Interviewer: The target is a FeoA family protein from Tepidibacter.

Target sequence: MQTTLKDLDIEKKCIVIGLLNDGISRRRMLDLGIVPGALIEGIRKSPLGEPKLYKIKGALIALRKEETVNILVKIVEK

Starting nanobody, numbered sequentially along the chain: QVQLQESGGGLVMTGGSLRLSCAVSGRTLSDLTIAWFRQAPGKEREFVSGMVWVVDRTYSADSVKDRFTISRDKTKNTVYLQMNSLKPEDTAVYYCAAKELSENLKSRRPSDYDYWGQGTQVTVSS

Designer: Every structure and binding effect here is a computed prediction rather than a measurement.

Interviewer: Take V to T at position 54, S to G at 102 and L to S at 105 in the binder. Stronger, weaker or unchanged?

Designer: Predicted stronger, so this design becomes the current lead. In CDR2, T54 hydrogen-bonds to target Q2. In CDR3, L105 lay against target G18, L19, L20 and L72; now S105 and G102 both hydrogen-bond to the backbone of L19. Small residues may let the loop come close enough for backbone pairing, though no single mutation can take the credit.

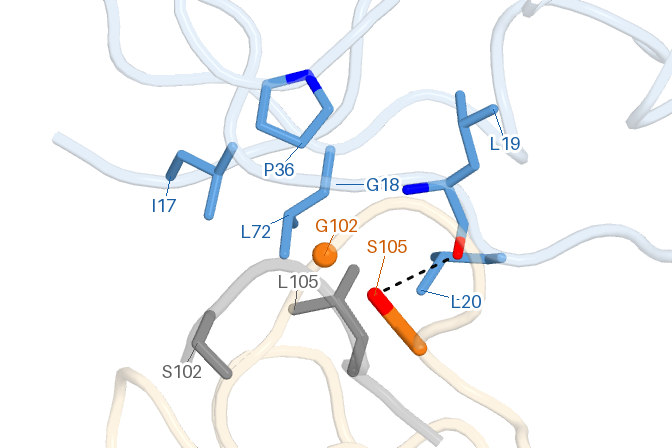
Binder L to S at position 105 and S to G at 102, old side chains gray and new orange, with target I17, G18, L19 and L20 in blue. Dashes in these pictures mark polar contacts in a single prediction; the text goes by what most predictions agree on, which may be fewer bonds.

Interviewer: What would you anticipate from S to T at position 30, D to S at 31 and R to L at 57?

Designer: A decline in predicted binding. Binder R57 hydrogen-bonds to target N70 and the backbone of V69. Leucine cannot, and rests against target L20 instead. That probably matters most, since positions 30 and 31 only graze the target.

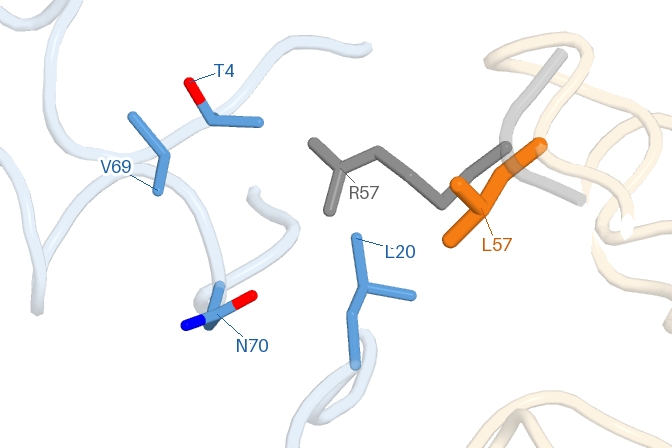
Binder R to L at position 57, with target L20, V69 and N70.

Interviewer: Would T to F at position 54 and S to L at 105 compromise the hold?

Designer: Yes, severely in the prediction. Both add nonpolar contact, but binder 54 loses its hydrogen bond to target Q2, and 102 and 105 lose theirs to target L19. The extra contact apparently cannot replace them.

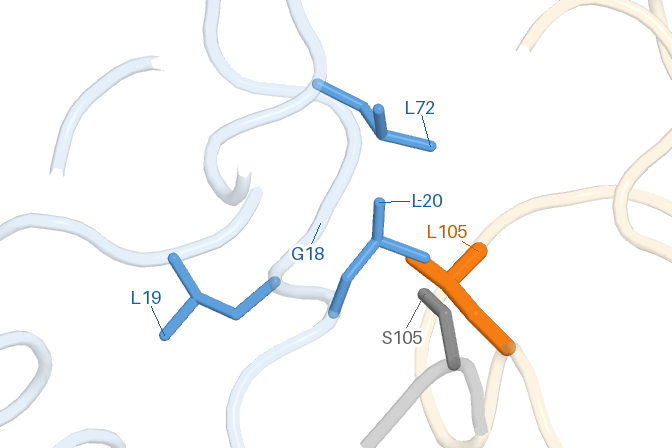
Binder S to L at position 105, with target G18, L19, L20 and L72.

Interviewer: Can L to Y at position 32 with V to I at 55 out-bind the current lead?

Designer: It is predicted to, and both carry forward. Binder V55 touches target L72, while the longer I55 also reaches T3, plausibly filling that spot better. Neither residue at binder 32 makes lasting contact, so its contribution is unclear.

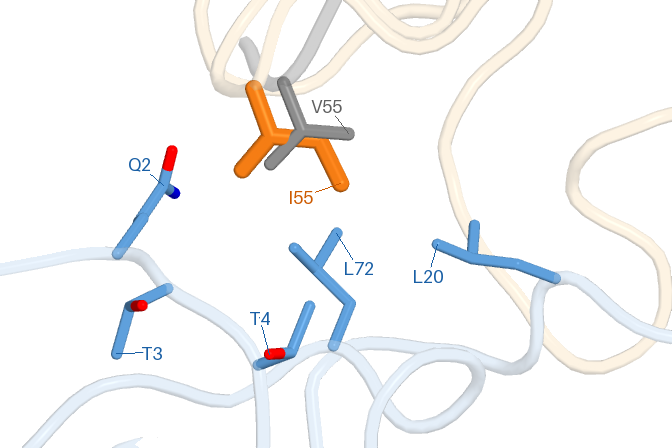
Binder V to I at position 55, with target T3 and L72.

Interviewer: With L to A at position 29 and N to K at 104, does it hold on as well?

Designer: Even better, as modelled, making this the current lead. Binder K104 lies along target R26 without asparagine's hydrogen bond, while binder E103 gains one to R26 through its backbone. Position 29 stays off the target. These contacts don't clearly explain the gain.

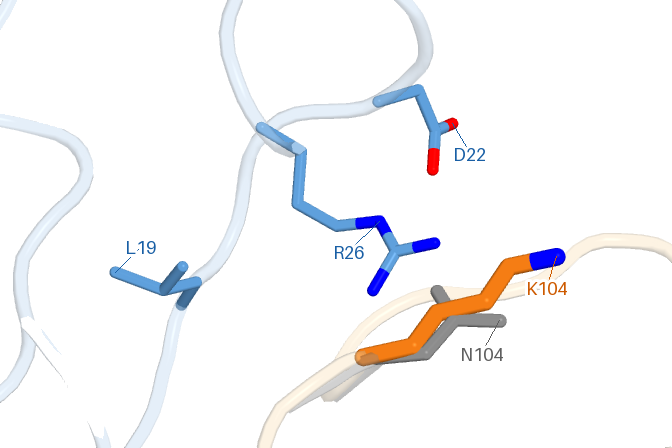
Binder N to K at position 104, with target D22 and R26.

Interviewer: On this new lead, how would you sort T to F at position 54 with S to L at 105?

Designer: As a far weaker predicted binder, with no reliable placement on the target. The mutations remove the hydroxyls that bond to target Q2 and L19, which may be why.

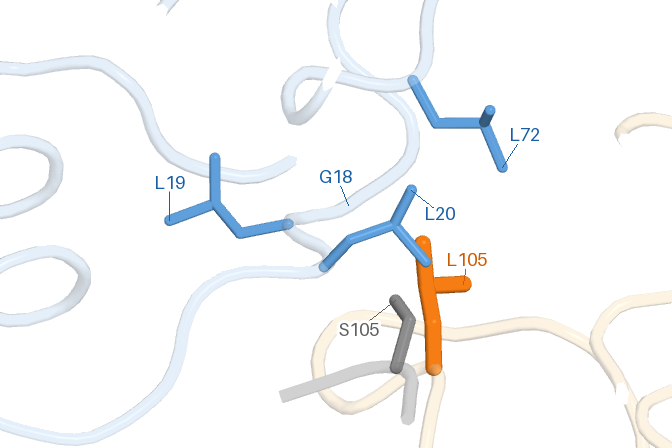
Binder S to L at position 105, with target G18, L19, L20 and L72.

Interviewer: What should I expect from R to T at position 57 and L to I at 101?

Designer: A large computed decline. Binder T57 loses the bond to target V69 and only brushes L20. Binder L101 spans target I17 and L72, whereas I101 meets just I17. Reach and shape seem to matter, even between isomers.

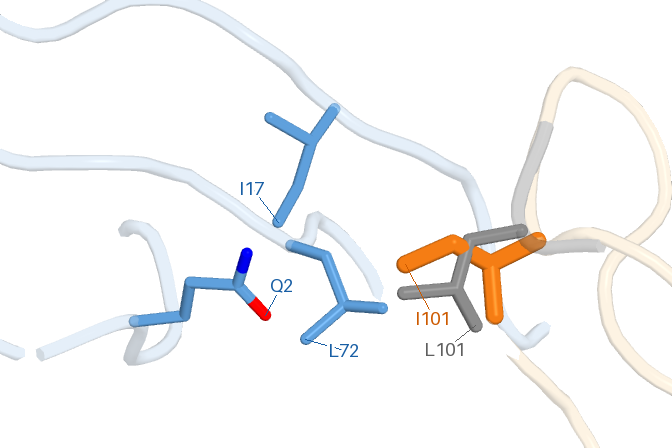
Binder L to I at position 101, with target I17 and L72.

Interviewer: Would G to F at position 102 and S to I at 105 loosen the grip?

Designer: The prediction says yes. Binder F102 trades its backbone bond with target L19 for contact with P36. I105 keeps its backbone pairing with L19 but lacks the hydroxyl. Binder E103 gains backbone bonds, yet V52, T54 and L101 lose nonpolar contacts, suggesting that the bulk shifts the fit.

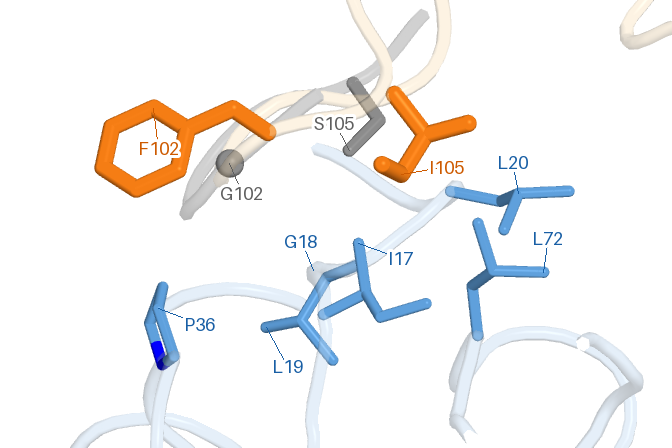
Binder S to I at position 105 and G to F at 102, with target L19, L20 and P36.

Interviewer: Can K to V at position 104 with S to M at 105 beat the current lead?

Designer: No, it is predicted to fall far short. Binder V104 hardly reaches target R26. M105 spreads over target I17 through L20 and L72, but both it and G102 lose their bonds to L19. A new salt bridge from binder E103 to R26 does not rescue it.

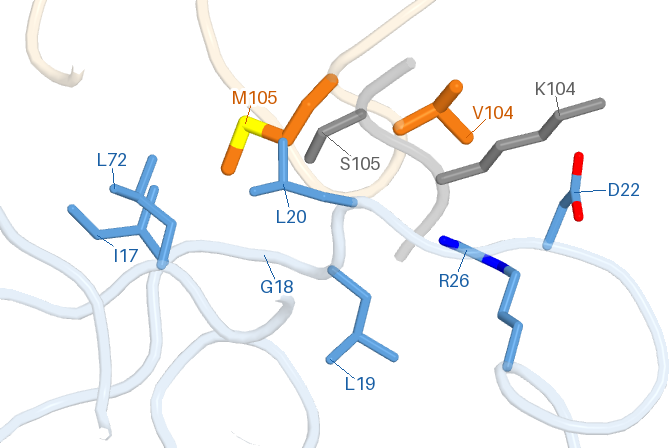
Binder S to M at position 105 and K to V at 104, with target L19, L20 and R26.

Interviewer: Does it hold as well with V to M at position 52, T to L at 54 and S to L at 105?

Designer: Far less well in the model, with no dependable pose. In the lead, binder V52 touches target L20, while T54 and S105 make hydrogen bonds. Larger nonpolar residues may crowd these sites.

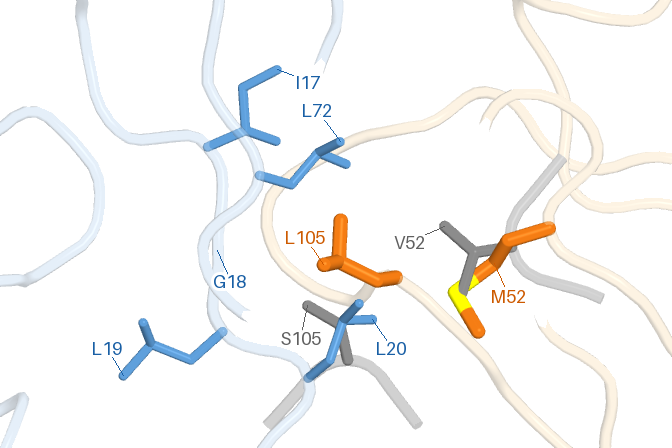
Binder S to L at position 105 and V to M at 52, with target L19 and L20.

Interviewer: Stronger, weaker or unchanged for R to L at position 57 and S to Y at 105?

Designer: Predicted far weaker, and its position on the target is uncertain. Leucine cannot supply arginine's bond to target V69, and tyrosine's hydroxyl probably sits too far out to replace serine's at target L19.

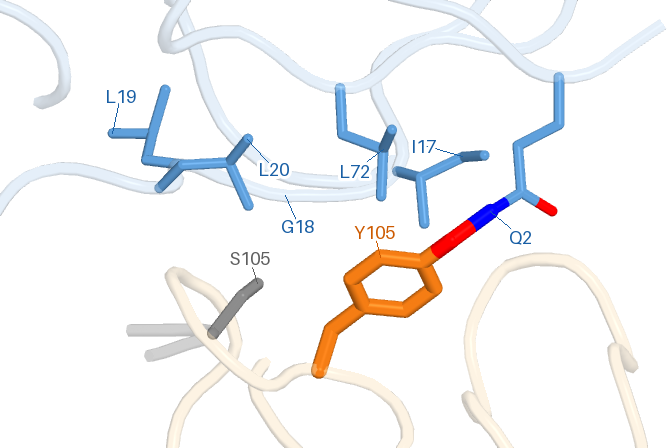
Binder S to Y at position 105, with target G18, L19 and L20.

Interviewer: What do you anticipate from I to Y at position 55 and L to N at 101?

Designer: A steep predicted decline, without a trustworthy pose. Binder I55 and L101 both lean on target L72. A bulky ring and a polar amide are presumably poor substitutes on that nonpolar patch.

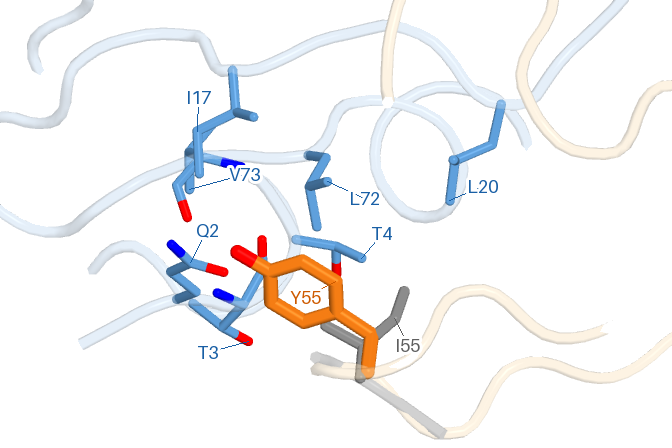
Binder I to Y at position 55, laid onto the earlier design's pose, with target T3 and L72.

Interviewer: Would T to F at position 54, I to V at 55 and K to N at 104 compromise the hold?

Designer: Unlikely; the predicted hold is about the same, and the lead stays. Binder F54 covers target Q2, T3 and L72, while V55 gives up T3. Binder S30 and D31 now hydrogen-bond to Q2, and N104 to target R26. Phenylalanine can fit here, which points to L105 as the likelier problem when the two are paired.

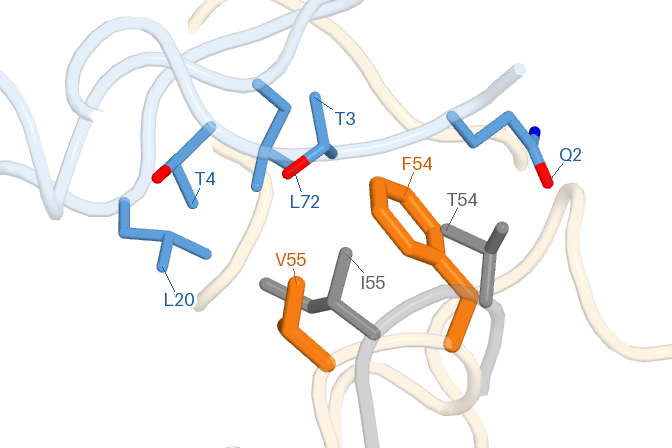
Binder T to F at position 54 and I to V at 55, with target Q2, T3 and L72.

Interviewer: Can L to F at position 101 with G to T at 102 out-bind the current lead?

Designer: No, it is computed to be far weaker, with no convincing placement. Added bulk may disrupt both binder 101's fit against target I17 and L72 and 102's close approach to target L19.

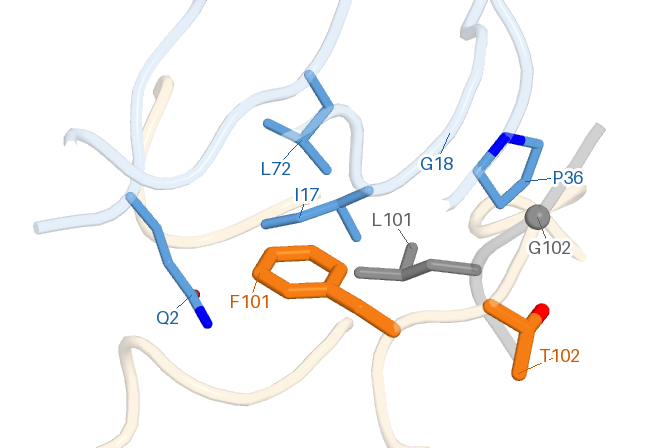
Binder L to F at position 101 and G to T at 102, with target I17, G18 and L72.

Interviewer: Does it hold as well with L to P at position 101 and K to R at 104?

Designer: Less well, by prediction. Binder P101 still meets target I17 and L72, but T54 loses L72, and R104 puts its positive charge near target R26. Lysine is positive too, so any repulsion would depend on where the charge sits.

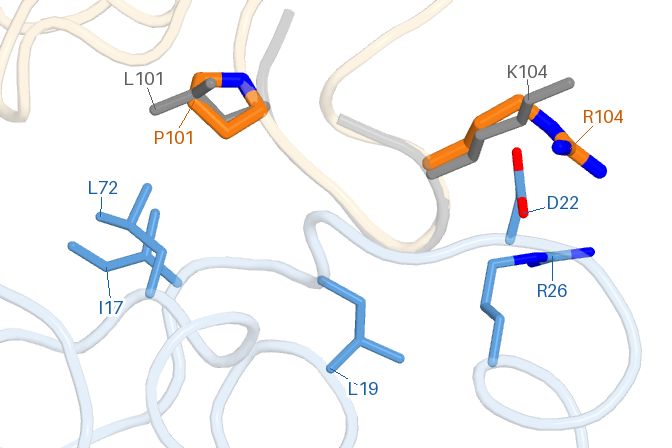
Binder K to R at position 104 and L to P at 101, with target I17, R26 and L72.

Interviewer: How would you sort V to I at position 52, I to D at 55 and S to V at 105?

Designer: Far weaker in the prediction, with the pose unresolved. Aspartate would bring charge to nonpolar target L72, and valine lacks serine's hydroxyl for target L19. The effect of binder I52 cannot be separated out.

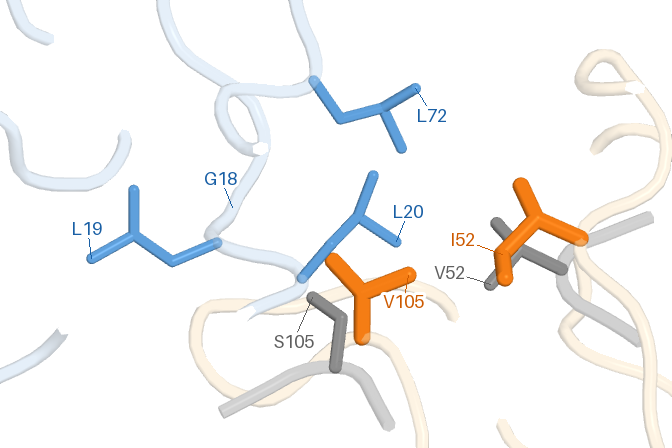
Binder S to V at position 105 and V to I at 52, with target L19, L20 and L72.

Interviewer: What would you expect from K to Y at position 104 and S to T at 105?

Designer: A predicted decline. Binder Y104 still lies against target R26, and T105 keeps the bonds to target L19 while adding contact with L20. The contacts don't explain the loss.

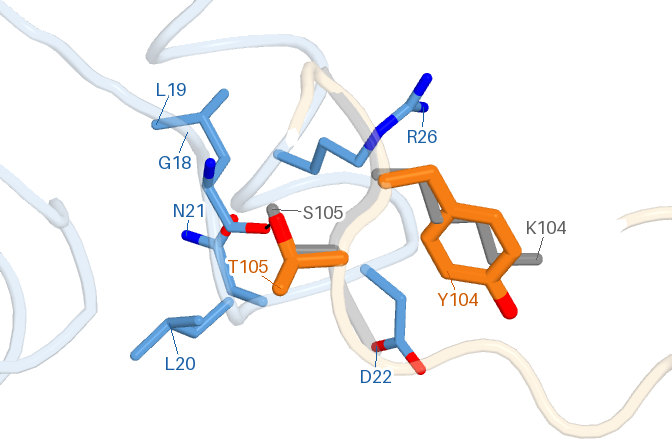
Binder S to T at position 105 and K to Y at 104, with target L19, L20 and R26.

Interviewer: Which design comes out best?

Designer: The current lead, predicted to bind far better than the start, with a confidently modelled interface. It carries A29, Y32, T54, I55, G102, K104 and S105.

Its sequence is: QVQLQESGGGLVMTGGSLRLSCAVSGRTASDYTIAWFRQAPGKEREFVSGMVWTIDRTYSADSVKDRFTISRDKTKNTVYLQMNSLKPEDTAVYYCAAKELGEKSKSRRPSDYDYWGQGTQVTVSS

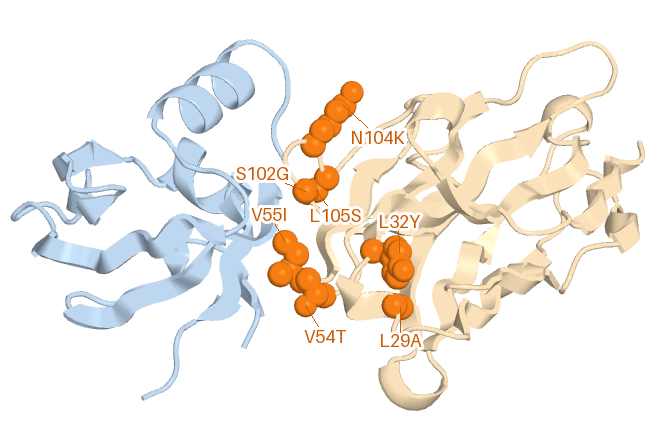
The final complex, target pale blue and binder pale orange, with side chains that differ from the start as orange spheres.

Interviewer: What does this target want from a binder?

Designer: The predictions favor small residues, binder G102 and S105, hydrogen-bonding to the backbone of target L19. Around them they favor aliphatic side chains: binder V52 on target L20, I55 on T3 and L72, and L101 on I17 and L72. Binder R57 reaches the backbone of target V69, and T54 bonds to target Q2, though phenylalanine can be tolerated there. Binder E103 and K104 meet the helix at target R26, while K106 rests against target L20.

They disfavor bulk at binder 102 and 105, polar replacements at 55 and 101, and losing R57. These mutations all come in combinations, so each individual preference is an inference.